User: The target is a primase C-terminal domain-containing protein from Gammaproteobacteria.

Target sequence: MFERARLWAYKAIRQGWPDYPEWLAACVDRASGYNAQFAQPLPANEVRHTAKSIAKWTHQHLSPAGFR

Starting nanobody, numbered sequentially: QVQLQESGGGLVQPGGSLRLSCAASGFTSSISSRRWYRQAPGEEREFVAFIMAFTGISNYADSVKGRFTISRDNGKNTLYLQMNSLKPEDTAVYFCVAVDEFFNPSWGQGTQVTVSS

Reply: All structures and binding effects here are inferred by computation, not observed.

User: Tell me plainly whether F50→Y, M52→D, A53→H and F102→Y together help or harm the binder's predicted binding.

Reply: They harm it greatly, and no reliable pose emerges. In the starting design, binder M52 lies against target A25, A26 and D29, so aspartate may both lose nonpolar contact and repel D29. With four simultaneous mutations, the blame cannot be assigned.

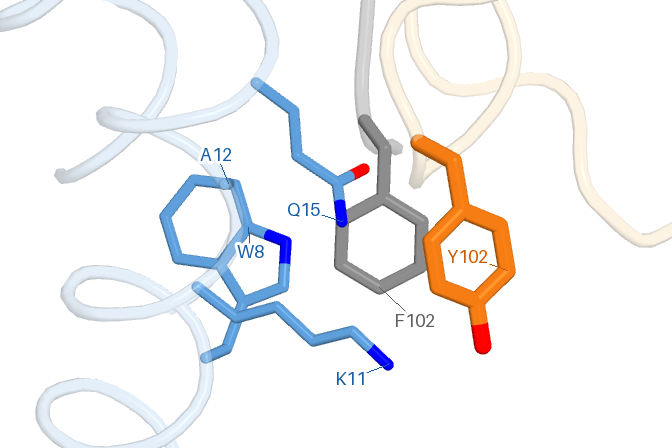
F102→Y overlaid on the earlier pose near target W8, K11, A12 and Q15, with the old side chain gray, the new one orange and target residues blue. Here and below, any dashes link polar atoms that lie close in one sampled model; a bond that most other predictions lack is treated as absent in the text.

User: Tell me if M52→F alone compromises binding.

Reply: Yes, predicted binding is severely compromised, with no trustworthy placement. Flexible methionine fits against target A25, A26 and D29, and a rigid ring may be hard to accommodate in this version of the binder.

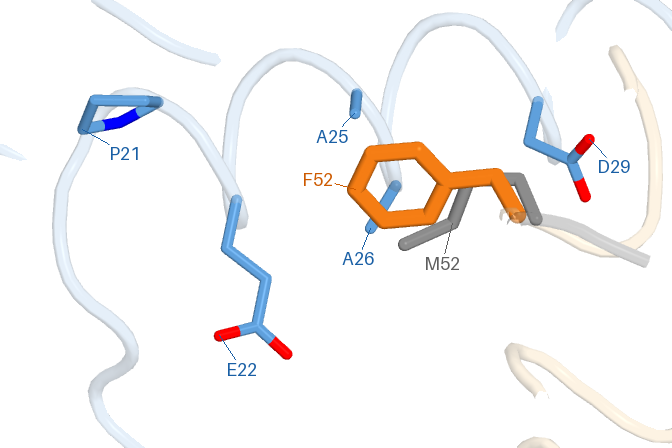
M52→F overlaid on the earlier pose near target A25, A26 and D29.

User: What is your best estimate of whether F102→T strengthens, weakens or preserves binding?

Reply: Weakens, by this estimate, and the pose becomes uncertain. Binder F102, in CDR3, covers target K11, A12 and Q15. Short, polar threonine probably cannot span that patch.

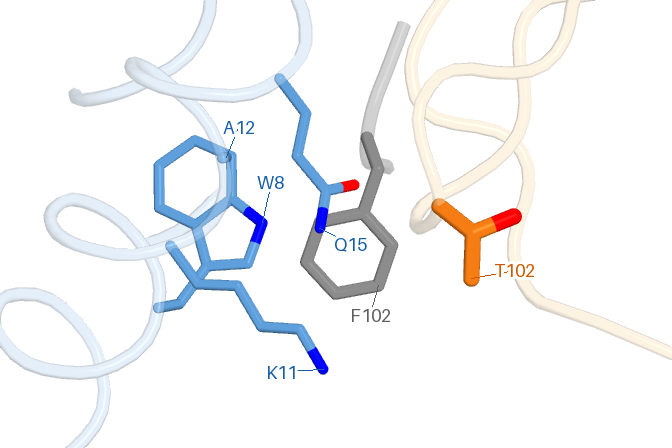
F102→T overlaid on the earlier pose near target K11, A12 and Q15.

User: In what direction, if any, would F102→M move binding?

Reply: It stays about put in the prediction. Methionine keeps contact with target K11 but loses A12 and Q15. A long nonpolar chain seems an adequate substitute for the ring. The starting design remains the reference, the best so far.

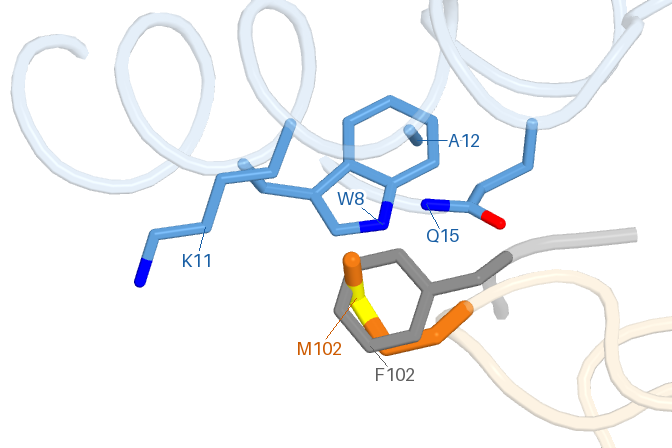
F102→M near target K11, A12 and Q15.

User: Identify the impact of F103→M on binding strength.

Reply: Predicted strength decreases sharply, leaving no dependable pose. Binder F103 rests against target G16, P18 and W23. Glycine, proline and tryptophan offer surfaces suited to a flat ring, which methionine presumably cannot match.

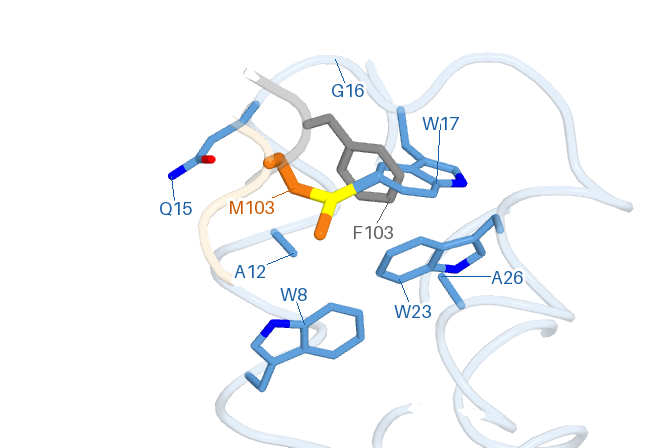
F103→M near target W8, G16 and W23.

User: Do S32→F, S33→Y, R35→K and F102→M together help or harm?

Reply: They help, by prediction, and this candidate becomes the reference. In CDR1, binder S32 only grazes target D29, whereas F32 nestles against W8, A26, D29 and R30. Binder S33 has no stable contact, whereas Y33 leans on target E22 and hydrogen-bonds to it.

Binder K35 preserves the salt bridge to E22, M102 covers target K11, A12 and Q15, and F103 gains target W8. The added CDR1 contacts plausibly explain the gain, though neither new ring is tested alone.

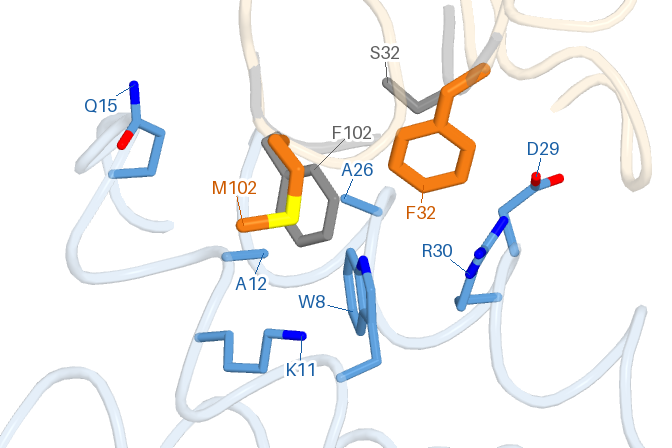
F102→M and S32→F near target W8, K11, A12, Q15, A26, D29 and R30.

User: Tell me if combining M52→Y, M102→P and F103→Y compromises binding.

Reply: Yes, badly, in the prediction, and no convincing pose remains. Binder F103 occupies a largely nonpolar site formed by target W8, A12, G16, P18, W23 and A26, where a hydroxyl could lack a partner. Proline could distort CDR3, and tyrosine could crowd binder position 52. Any of these might be responsible.

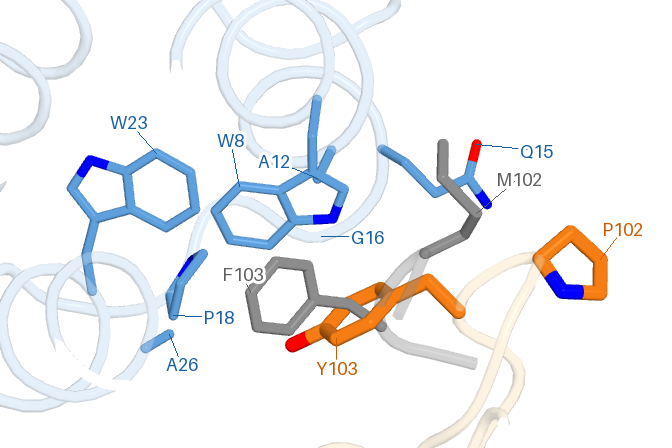
F103→Y and M102→P overlaid on the earlier pose near target W8, A12, P18 and W23.

User: Would you estimate that A53→L strengthens, weakens or preserves binding?

Reply: Strengthens, by this estimate, so L53 joins the reference. Both alanine and leucine at this CDR2 position merely brush target D29, so the contacts do not explain the gain.

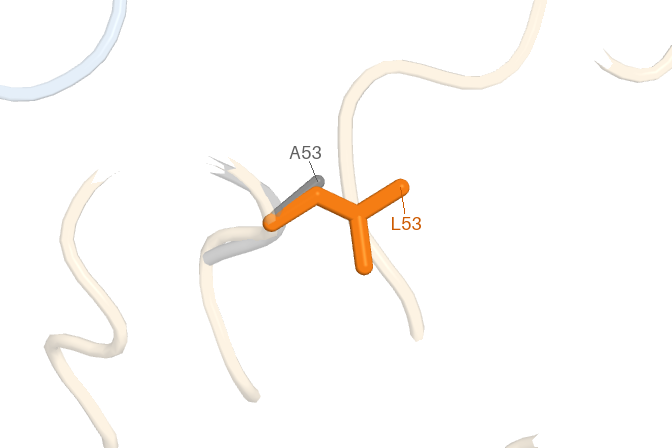
A53→L, with no target residue near enough to draw.

User: Which way, if any, would T28→I, M52→F and E101→A together move binding?

Reply: Upward, as modelled, and all three enter the reference. Binder position 28 makes no lasting contact either way. Binder A101 gives up glutamate's packing and salt bridge with target R30 but retains the backbone hydrogen bond to W8, so that bridge appears dispensable here.

Binder F52 covers target A25, A26 and D29, just as methionine does. The same mutation fares very poorly in the starting design, so its effect seems to depend on the surrounding binder residues. No single mutation can take the credit.

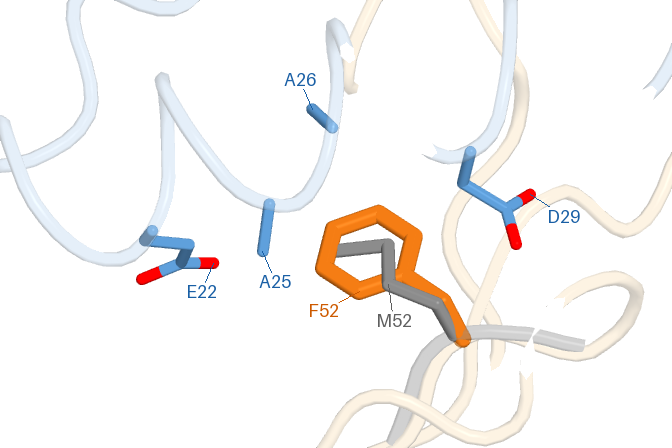
M52→F near target E22, A25, A26 and D29.

User: Identify the combined impact of F32→D, F50→H, L53→D and F54→Y.

Reply: Computed binding strength decreases steeply. Binder D32 forms a salt bridge with target R30 but gives up the ring's packing against W8, A26, D29 and R30. Binder H50 keeps target E22 and loses A25, while Y54 loses A36 but keeps its other contacts. Binder D53 brings a negative charge close to target D29.

Although binder F103 picks up target A26, the lost packing and possible repulsion probably outweigh the new contacts.

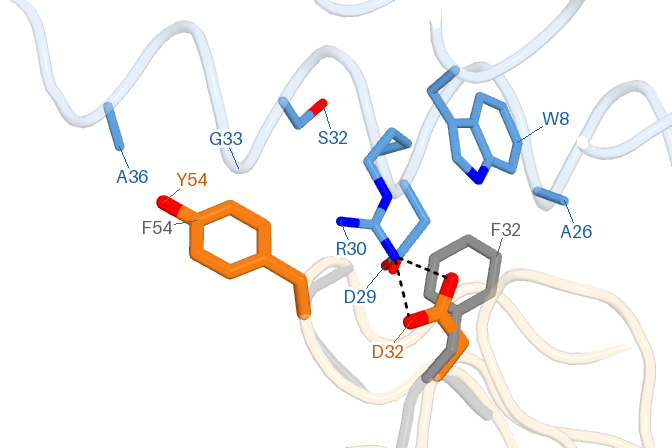
F54→Y and F32→D near target W8, D29, R30, S32, G33 and A36.

User: Plainly, does R34→Y help or harm?

Reply: Neither, really, in the prediction. Although its CDR1 neighbours engage target E22, binder position 34 makes no consistent contact as arginine or tyrosine. The reference keeps R34.

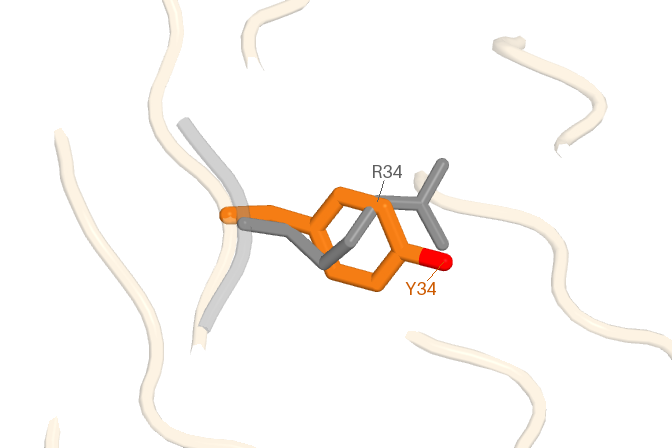
R34→Y, with no target residue within drawing range.

User: Tell me if Y33→N, I57→V, F103→S and N104→A together compromise binding.

Reply: Yes, predicted binding is heavily compromised, with no credible pose. All four side chains shrink. In the reference, binder Y33 holds target E22, I57 touches V28, and F103 covers A12, G16, P18 and W23, while N104 only skims Q15. Removing both rings is a likely cause, though the effects are not separated.

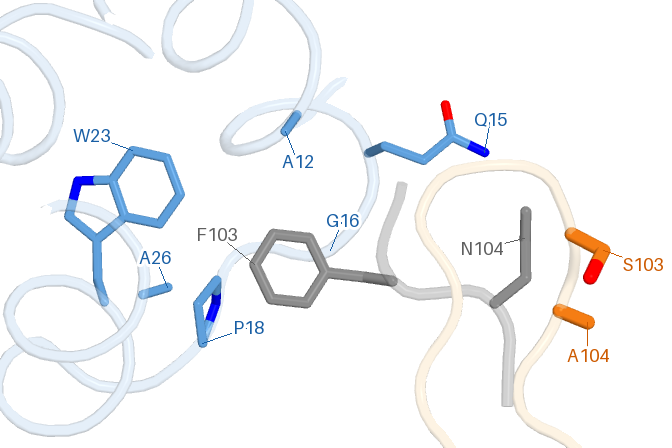
F103→S and N104→A overlaid on the earlier pose near target Q15, G16, P18 and W23.

User: What is your best estimate for Y33→D, G56→E and F103→Y together?

Reply: They weaken binding greatly, by this estimate, and the placement is unreliable. Binder D33 replaces a hydrogen-bond donor to target E22 with a like charge, and E56 adds another acid near target D29. Repulsion is plausible at both. Binder Y103 again comes with other mutations, so its own cost is unknown.

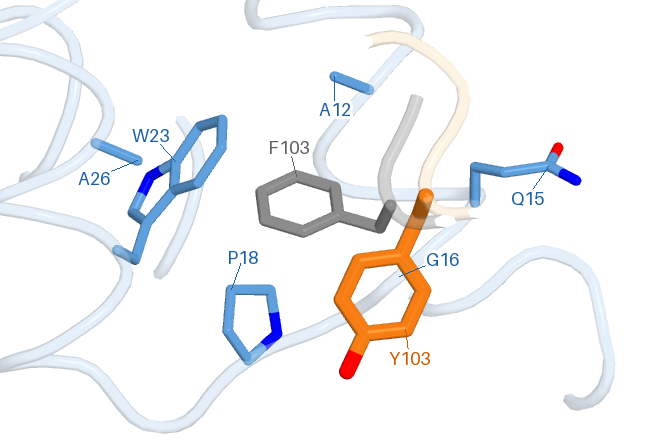
F103→Y overlaid on the earlier pose near target A12, G16, P18 and W23.

User: In what direction, if any, would P105→K move binding?

Reply: No real direction is predicted. Neither proline nor lysine at this CDR3 position holds a contact with the target, so the new charge apparently finds no partner. The reference keeps P105.

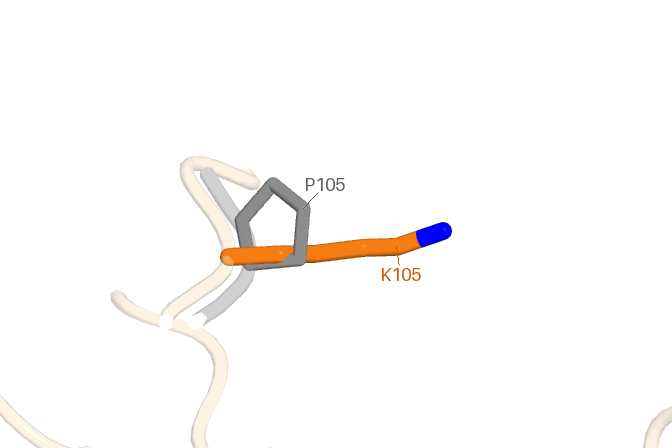
P105→K, with no target residue close enough to show.

User: Identify the impact of N104→R.

Reply: Predicted binding strength is essentially unaffected. Binder N104 has only a marginal contact with target Q15, and arginine has no persistent one, so there seems little to lose. The reference is unchanged.

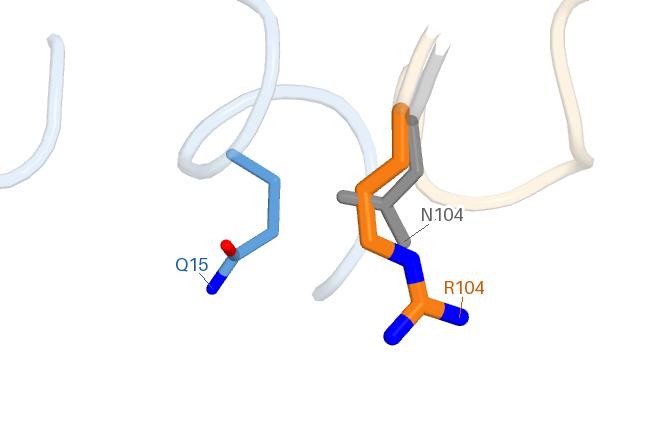
N104→R near target Q15.

User: Do F32→L, F52→W and N59→L together help or harm?

Reply: They harm predicted binding greatly, and no pose is well supported. Binder F32 and F52 both press on target A26 and D29. Leucine may underfill the first site while tryptophan overfills the second. Binder N59 makes no regular contact, but its mutation cannot be ruled out.

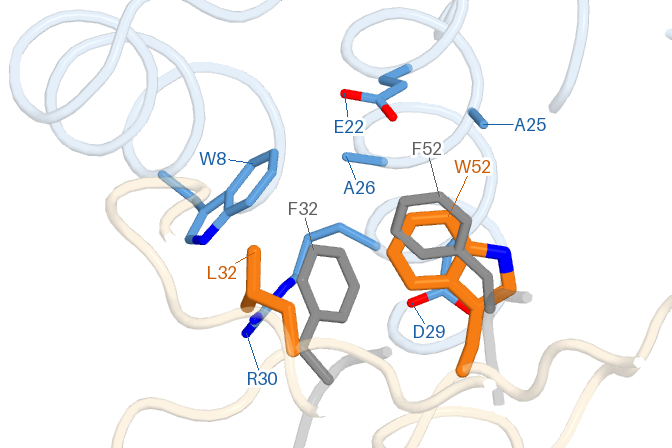
F52→W and F32→L overlaid on the earlier pose near target W8, A25, A26, D29 and R30.

User: Which design comes out best, and what does this target want from a binder?

Reply: The best carries T28→I, S32→F, S33→Y, R35→K, M52→F, A53→L, E101→A and F102→M. It is predicted to bind far better than the start, with moderate confidence in the modelled interface.

Final sequence: QVQLQESGGGLVQPGGSLRLSCAASGFISSIFYRKWYRQAPGEEREFVAFIFLFTGISNYADSVKGRFTISRDNGKNTLYLQMNSLKPEDTAVYFCVAVDAMFNPSWGQGTQVTVSS

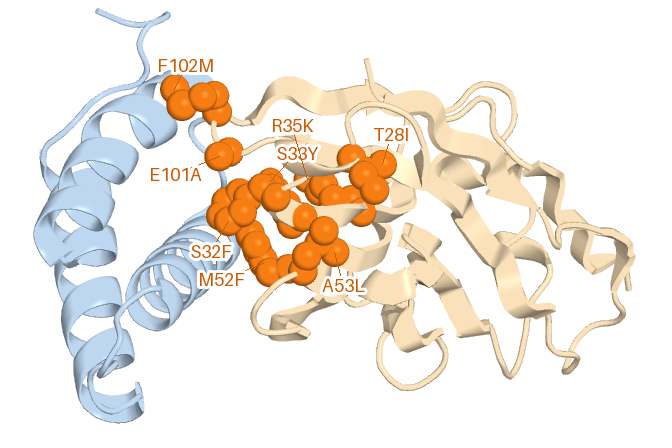
The whole final complex, with the target pale blue, the binder pale orange and side chains that differ from the start as orange spheres.

The predictions favor broad nonpolar coverage of the target's helices, supported by a few polar contacts. In CDR3, they favor phenylalanine at binder 103, against target G16, P18 and W23, and methionine or phenylalanine at 102, over K11, A12 and Q15. Binder 101 can be small, since its backbone supplies the bond to W8.

In CDR1, the favored set is binder F32 between target W8 and R30, with a hydrogen-bond donor at 33 and a positive charge at 35 facing E22. In CDR2, binder F50, F52, F54 and I57 cover the target from E22 to A36, while F54's backbone and T55 hydrogen-bond to D29. Position 52 takes methionine or, depending on context, phenylalanine. Leucine is favored at 53 for unclear reasons.

The predictions argue against replacing binder F103 or putting threonine at 102. On evidence from combined mutations only, they also disfavor acids near target E22 and D29, smaller residues at binder 32 and 33, and rings larger than phenylalanine at 52. The substitutions tried alone at binder 34, 104 and 105 offer no predicted gain.